A minibinder against a DUF4219 domain-containing protein from Polyporales

A tyrosine projects from one of the target's helices, one turn from an arginine and one turn from a pair of leucines. It marks a largely helical site on a DUF4219 domain-containing protein from Polyporales, approached here by a 69-residue minibinder. Structures and outcomes alike are computed rather than measured, with each change in binding reflecting how a structure prediction model rates that variant's interface.

Target sequence, possibly one domain of the protein: MAPGPAAFPKLSNRNYQQWHLDMEARLRTIAALRIVKGQESRPSFTEPLDAGERRDLRDFDNRRDLAAGEIWGCVEREQQTHLEAIRDDPEAMWVKLESVHMQKHPGTRFNTYNALLSFSKLEDESLSSLSTRASQLKSDMKAL

Starting binder: SFEIDKKVFDILEKKFPKLFKDYPPEEQFELIEFLLSIFVEAIGDPKLEKYKKEKLKKFREKIEKEINQ

Backbone model:
Amino acid sequence: MAPGPAAFPKLSNRNYQQWHLDMEARLRTIAALRIVKGQESRPSFTEPLDAGERRDLRDFDNRRDLAAGEIWGCVEREQQTHLEAIRDDPEAMWVKLESVHMQKHPGTRFNTYNALLSFSKLEDESLSSLSTRASQLKSDMKAL
Amino acid sequence: SFEIDKKVFDILEKKFPKLFKDYPPEEQFELIEFLLSIFVEAIGDPKLEKYKKEKLKKFREKIEKEINQ
């Protein structure tokens, strides 16, 4: 029987550092921290699967689902809005919350993350056009 | 925060090759290096600079093998 969850405040705009430490500890108790950090990947087996291989896949999938549920349940509703589109992907959820909350070095890190994560190639765009937009992005980042 | 910055670097390093797959490999690399350097320069962490150099050196070596085959 797993011990009851240690109570800690849900993630708000004011407590990311402490929440992150507490959430890591909780994810460790369900053996999912390495999954959330991208350090453990789903096993890849050749079919037909034996019983041990089926158990390993089920175990991984269960821990991954638990991690997503724990993160979702341990953030305040306003933080859930950041996660709605990715709520079944605990690694993406973890990175998203880090990107939202670690930007207390304040315009530079957040603006750079956001600009680069949203940077895209236009359909049939020439390399020259793309390079120009990348150069403009660098110039915009330096102006901040 | 180096560990977090490293994870963001890795996410970007995976993203950009998918976006630029239709360009020749050397041009892809130059653009990827440029975009990753914007991030690393904005952070200003010497450990992240070293991490970038190591990753891009390996990436260039892989590209040179593909071109020479």

Every target residue named below is numbered above 100, and all lower numbers belong to the binder. The binder's first helix lies along the target's Arg109, Tyr113, Leu116 and Leu117, and the loop that follows reaches Lys121, Leu127 and Leu130. Its second helix runs back past Ala134, Ser135 and Lys138 to Thr112. Each round applies mutations to the template, the best design so far, and is judged against it.

(1) V8A/I11E/Y23F/F39Y leaves predicted affinity about level, and the template stays. Ala8 keeps the contact Val8 made with Tyr113, which Glu11 now also touches. In the loop, Phe23 lacks the hydroxyl with which Tyr23 could bond to the Glu125 backbone, but it retains Lys121, Leu127 and Leu130 and adds Ser126. Tyr39 holds Tyr113 and Leu116 while losing Thr112. Small gains and losses may cancel.

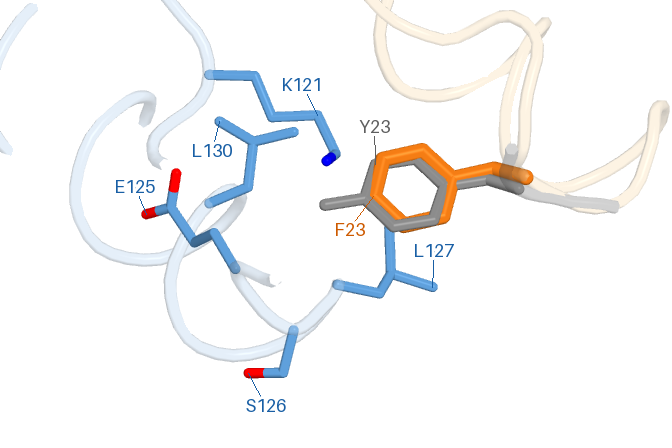
Y23F beside the target's Lys121, Glu125, Ser126, Leu127 and Leu130, with the old side chain gray, the new one orange and target residues blue. Throughout, dashed lines are the polar contacts of just the one model drawn; the description keeps to bonds found in a majority of the models.

(2) S1A/L19I/Y23D/L35D ranks far worse, with no reliable model of the complex. Ser1 and Leu19 only graze the target in the template, whereas Tyr23 covers Leu127 and Leu130, and Leu35 rests on Phe119. Short, charged aspartates at these two nonpolar contacts are the likeliest cause, since they remove packing and are costly to shield from water.

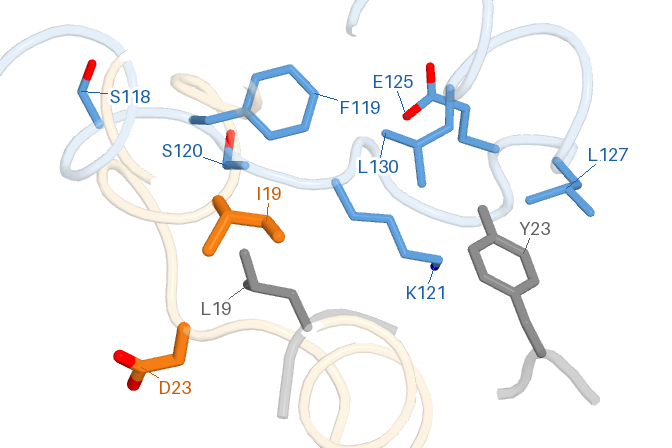
Y23D and L19I superposed on the template's pose, near target Phe119, Lys121, Leu127 and Leu130.

(3) With S1H/A42M, predicted affinity falls steeply. Both mutations enlarge small residues: Ser1 at the N-terminus, just within reach of Arg109, and Ala42 in the second helix, against Thr112. The variant cannot be placed with confidence, so there are no new contacts to explain the loss.

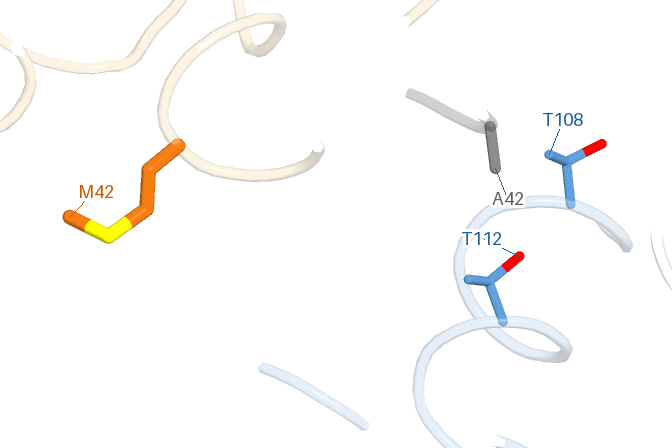
A42M superposed on the template's pose, beside target Thr108 and Thr112.

(4) S1H/E30M/A42M scores below the template, and its placement is also uncertain. The addition to the previous pair removes a charge from Glu30, a second-helix residue with no consistent target contact. The deficit is smaller than in round 3, for reasons the contacts do not reveal.

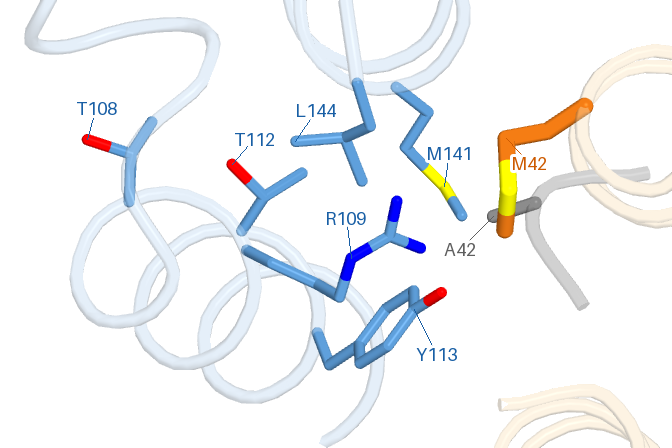
A42M among target Thr108, Arg109, Thr112, Tyr113 and Met141.

(5) I4E/F34Q/A42E ranks about even with the template and is not adopted. Glu4, like Ile4, only brushes Tyr113. Gln34 exchanges the phenylalanine's packing on Ala134, Ser135 and Lys138 for a hydrogen bond to Ser135. Glu42 extends beyond Thr112 to Lys138 and Met141, both of which Ile38 loses, so the longer side chain may simply take over its neighbour's contacts.

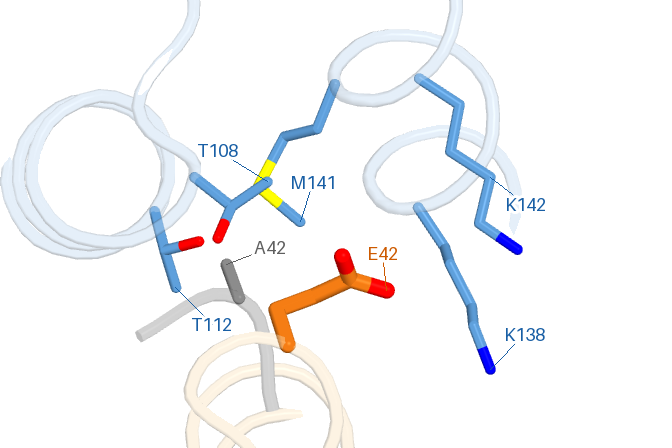
A42E with target Thr112, Lys138, Met141 and Lys142.

(6) I11W/F39W/I43Y sharply lowers predicted affinity and yields no dependable pose. In the template, Ile11 skims Leu117, Phe39 sits against Thr112, Tyr113 and Leu116, and Ile43 lies on Arg109. Larger aromatic side chains at all three may crowd this face of the target helix, though their separate effects are unknown.

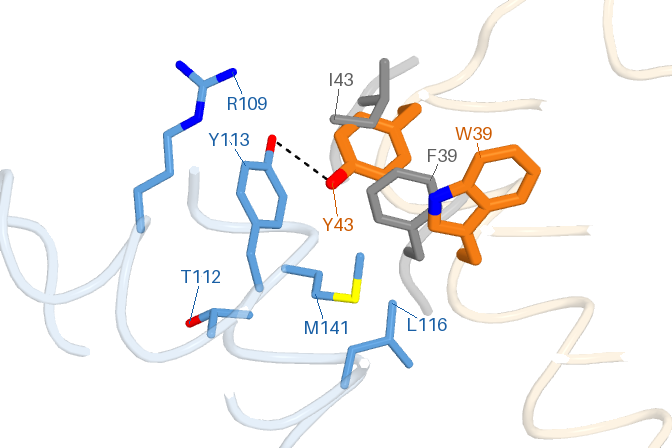
F39W and I43Y facing target Arg109, Thr112, Tyr113 and Leu116.

(7) D5A/L12A/Y23E/F34M ranks worse, without a trustworthy pose. Alanine can supply neither the salt bridge from Asp5 to Arg109 nor its hydrogen bond to Tyr113, and offers Leu116 and Leu117 less surface than Leu12 does. Glu23 brings charge to the patch around Leu127, while Met34 replaces the ring over Ala134. Several losses probably add together.

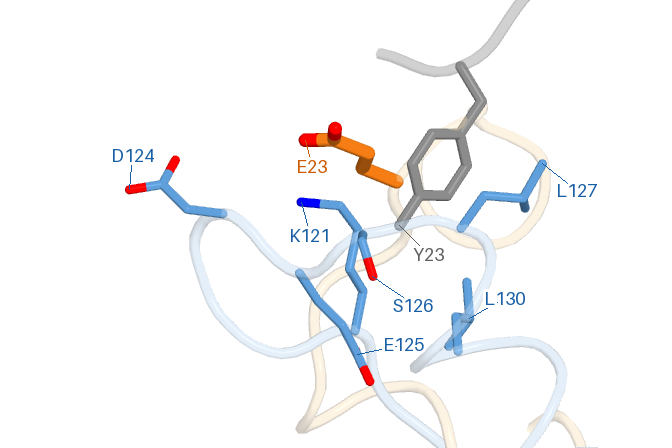
Y23E superposed on the template's pose, near target Lys121, Glu125, Leu127 and Leu130.

(8) Predicted affinity drops heavily for D5L/F20M/L35V/A42L, whose position on the target is unresolved. Leu5 resembles aspartate in shape but cannot pair with Arg109. The other mutations remove the Phe20 ring from Leu130, shorten the side chain facing Phe119 and put a branched one against Thr112. Lost polar anchoring and a poorer nonpolar fit are both plausible.

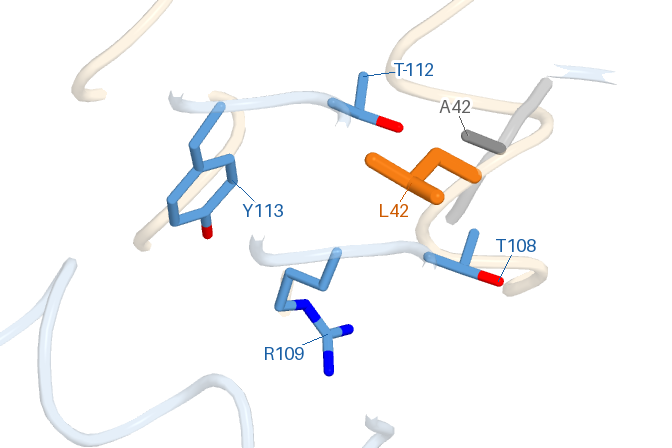
A42L superposed on the template's pose, next to target Thr108, Arg109, Thr112 and Tyr113.

(9) D5L/I11E/Y23F/F39Y scores below the template and gives no firm pose. Three of these mutations were tolerated in round 1, where they accompanied V8A. The comparison points to D5L, and suggests that Arg109 and Tyr113 need the carboxylate of Asp5 more than a side chain of similar size.

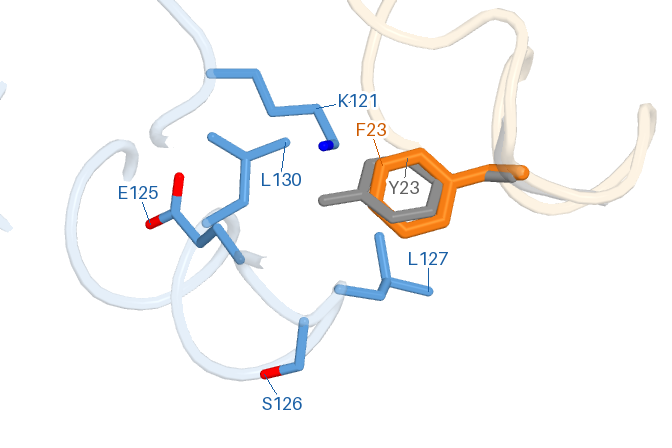
Y23F alongside target Lys121, Glu125, Ser126, Leu127 and Leu130.

(10) S1H/F16Y/Y23F/A42M raises predicted affinity, and the variant becomes the template. His1 now lies against Arg109. Where Phe16 packed on Leu116, Tyr16 hydrogen-bonds to that residue's backbone. Phe23 again trades the Glu125 bond for contact with Ser126, Met42 reaches past Thr112 to Met141, and Glu41 gains a salt bridge to Lys142. Since S1H/A42M alone fared badly in round 3, the two aromatic mutations, singly or together, evidently change how that pair is accommodated.

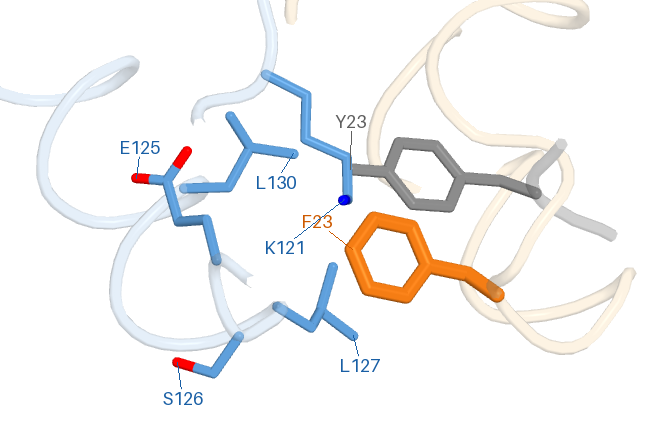
Y23F shown with target Lys121, Glu125, Ser126, Leu127 and Leu130.

(11) F20M/F23V ranks worse than the new template. Met20 keeps Leu130 but loses Lys121, and Val23 touches only Leu127, where Phe23 also spanned Lys121, Ser126 and Leu130. Both replacements are nonpolar, so the loss suggests that this patch needs the breadth and reach of aromatic rings.

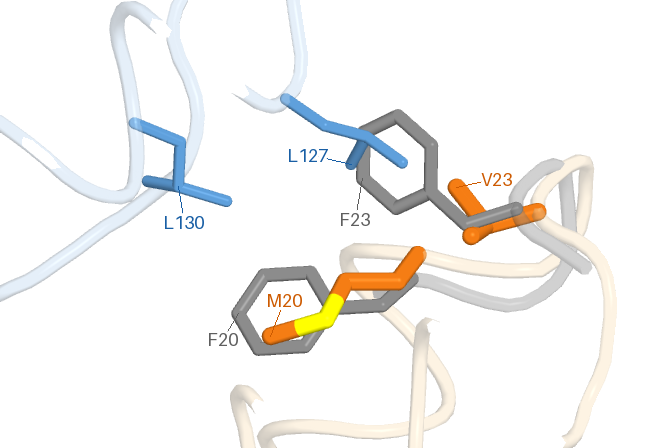
F23V and F20M by target Leu127 and Leu130, with the template superposed on the variant's pose.

(12) F23M/M42L scores far below the template, and no convincing complex emerges. Methionine replaces the flat ring between Lys121 and the nearby leucines with a flexible chain. Leucine, shorter and more branched than Met42, may fit poorly between Thr112 and Met141. Either change could be responsible.

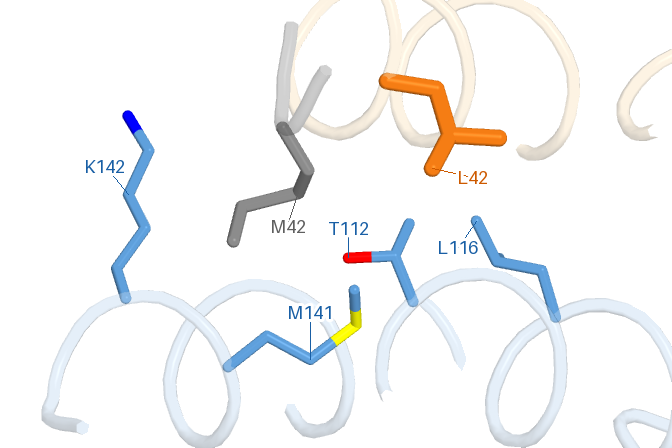
M42L superposed on the template's pose, amid target Thr112, Leu116, Met141 and Lys142.

(13) For I11L/L12I/L35P, predicted affinity falls a long way and the pose is indeterminate. The first two mutations shift side-chain branching against Leu116 and Leu117. The third is the stronger suspect, because proline lacks a backbone amide hydrogen and could kink the second helix just where Leu35 meets Phe119.

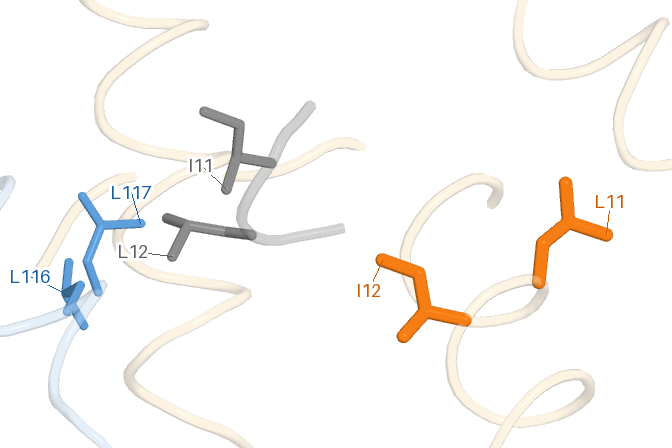
L12I and I11L superposed on the template's pose, opposite target Leu116 and Leu117.

(14) I4E/F34Q ranks better, and both mutations are carried forward. Glu4 has less contact with Tyr113 than Ile4 had. Phe34 lay on Ala134 and Ser135, whereas Gln34 still touches Ala134 and hydrogen-bonds to Ser135 and to both the side chain and backbone of Ser131. An amide suits these serines and is the probable source of the gain, although it is not tested alone. The same pair brought no gain in round 5, with Glu42 and the earlier template, so context appears to matter.

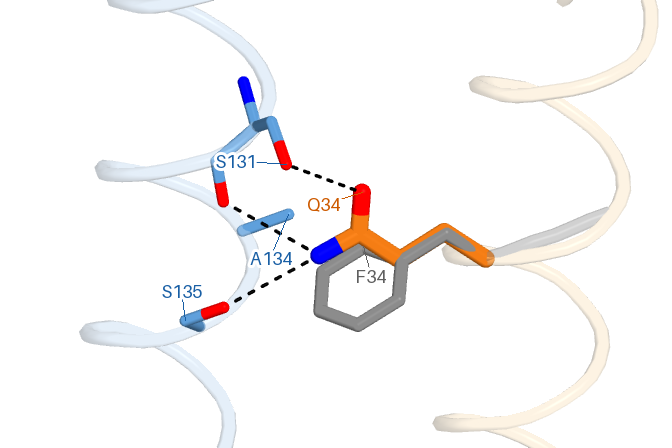
F34Q at target Ser131, Ala134 and Ser135, with the template superposed on the variant's pose.

(15) H1F/V8E/I11V brings a large fall in predicted affinity. Phe1 loses the histidine's contact with Arg109, and Val11 remains marginal. Glu8 forms a salt bridge to Arg109 and still touches Tyr113, but gives up the packing Val8 made on Leu117, while Asp5 loses its hydrogen bond to Tyr113. The added carboxylate may disturb the arrangement around Asp5, and the new salt bridge does not make up for the losses.

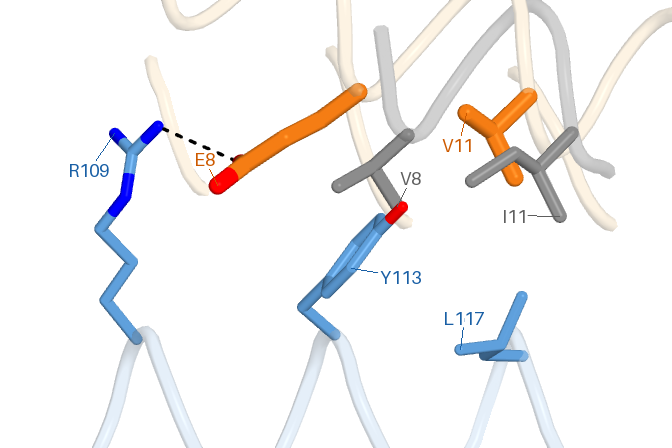
V8E and I11V near target Arg109, Tyr113 and Leu117.

(16) F20Y/I38W ranks far below the template and cannot be positioned reliably. Tyr20 adds a hydroxyl to a ring that rests on Leu130. Trp38 puts a bulky indole where isoleucine fits against Ala134 and Lys138. Crowding between the helices is a reasonable explanation, though an unsatisfied hydroxyl could also contribute.

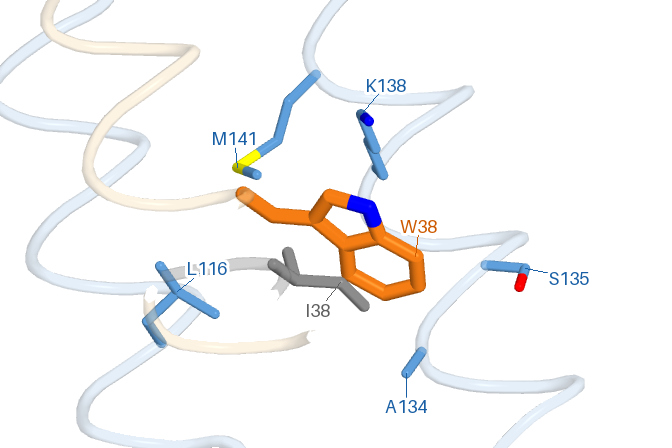
I38W surrounded by target Leu116, Ala134, Ser135, Lys138 and Met141.

(17) E4I/L12Y/Y16L/I38W also scores far lower, with no credible pose. Ile4 restores the starting residue near Tyr113, Tyr12 adds bulk against Leu116 and Leu117, and Leu16 cannot make the tyrosine's hydrogen bond to the Leu116 backbone. Trp38 is common to this round and the previous one, which strengthens the case against it without isolating it.

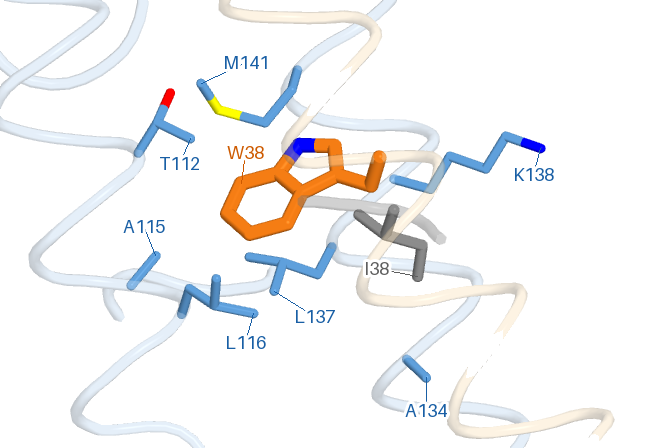
I38W with target Thr112, Leu116, Ala134, Leu137, Lys138 and Met141.

(18) Predicted affinity rises with L19E/L31I/E64K, which becomes the template. Glu19 keeps the leucine's contact with Ser120 but not with Lys121, and Ile31 meets Leu127, Leu130 and Ser131 just as Leu31 did. Position 64, in the third helix, has no stable target contact before or after. Leu35 also loses Ala134, so the contacts do not account for the improvement.

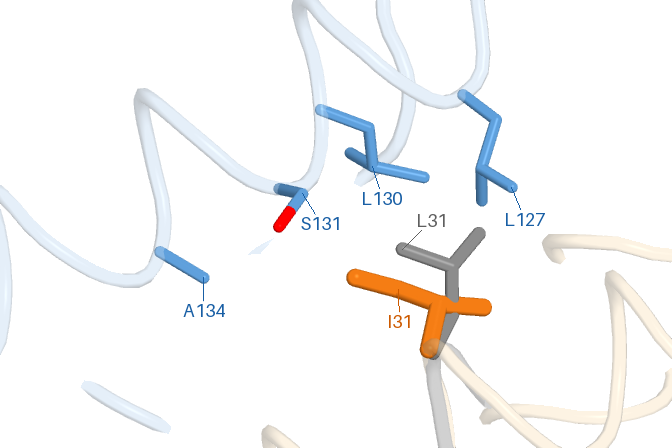
L31I against target Leu127, Leu130, Ser131 and Ala134, with the template superposed on the variant's pose.

The round 18 variant is the best design overall. It carries S1H/I4E/F16Y/L19E/Y23F/L31I/F34Q/A42M/E64K, ranks far above the starting binder and has a confidently predicted interface.

Final binder: HFEEDKKVFDILEKKYPKEFKDFPPEEQFEIIEQLLSIFVEMIGDPKLEKYKKEKLKKFREKIKKEINQ

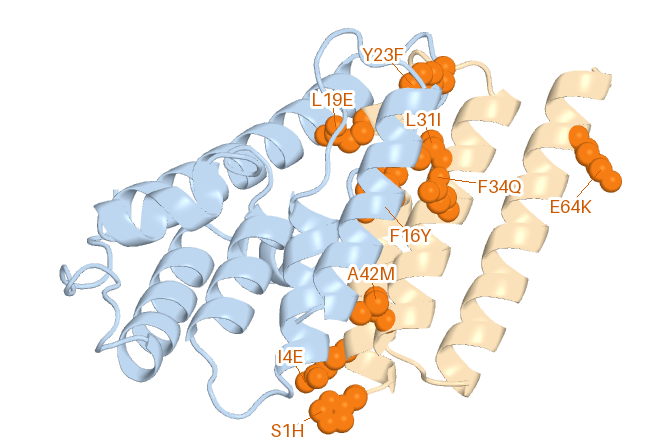
The final complex, with the target pale blue, the binder pale orange and side chains that differ from the start shown as orange spheres.

The predictions favor a nonpolar centre held by specific polar contacts, though most positions were changed only in combination. Around the target's Arg109 and Tyr113, they favor aspartate at binder position 5, flanked by His1 and Ile43. Val8, Leu12, Leu35 and Phe39 cover Tyr113, Leu116, Leu117 and Phe119, while the hydroxyl of Tyr16 reaches the Leu116 backbone. The patch formed by Lys121, Leu127 and Leu130 prefers aromatic rings at 20 and 23, with a branched aliphatic residue at 31. Along the target helix that continues from there, the best design offers glutamine at 34 to Ser131 and Ser135, isoleucine at 38 to Ala134, and glutamate at 41 to Lys138. Methionine at 42 spans Thr112 and Met141, but succeeds only in designs that also have Tyr16 and Phe23.

The predictions disfavor variants that remove the carboxylate at 5, lose the ring at 23, or put charge or proline at 35. Those with tryptophan at 38 or 39, leucine at 42, or glutamate at 8 also rank poorly. On this target, the models favor keeping the nonpolar side chains closely fitted and placing hydrogen-bonding groups where a serine or backbone partner is within reach.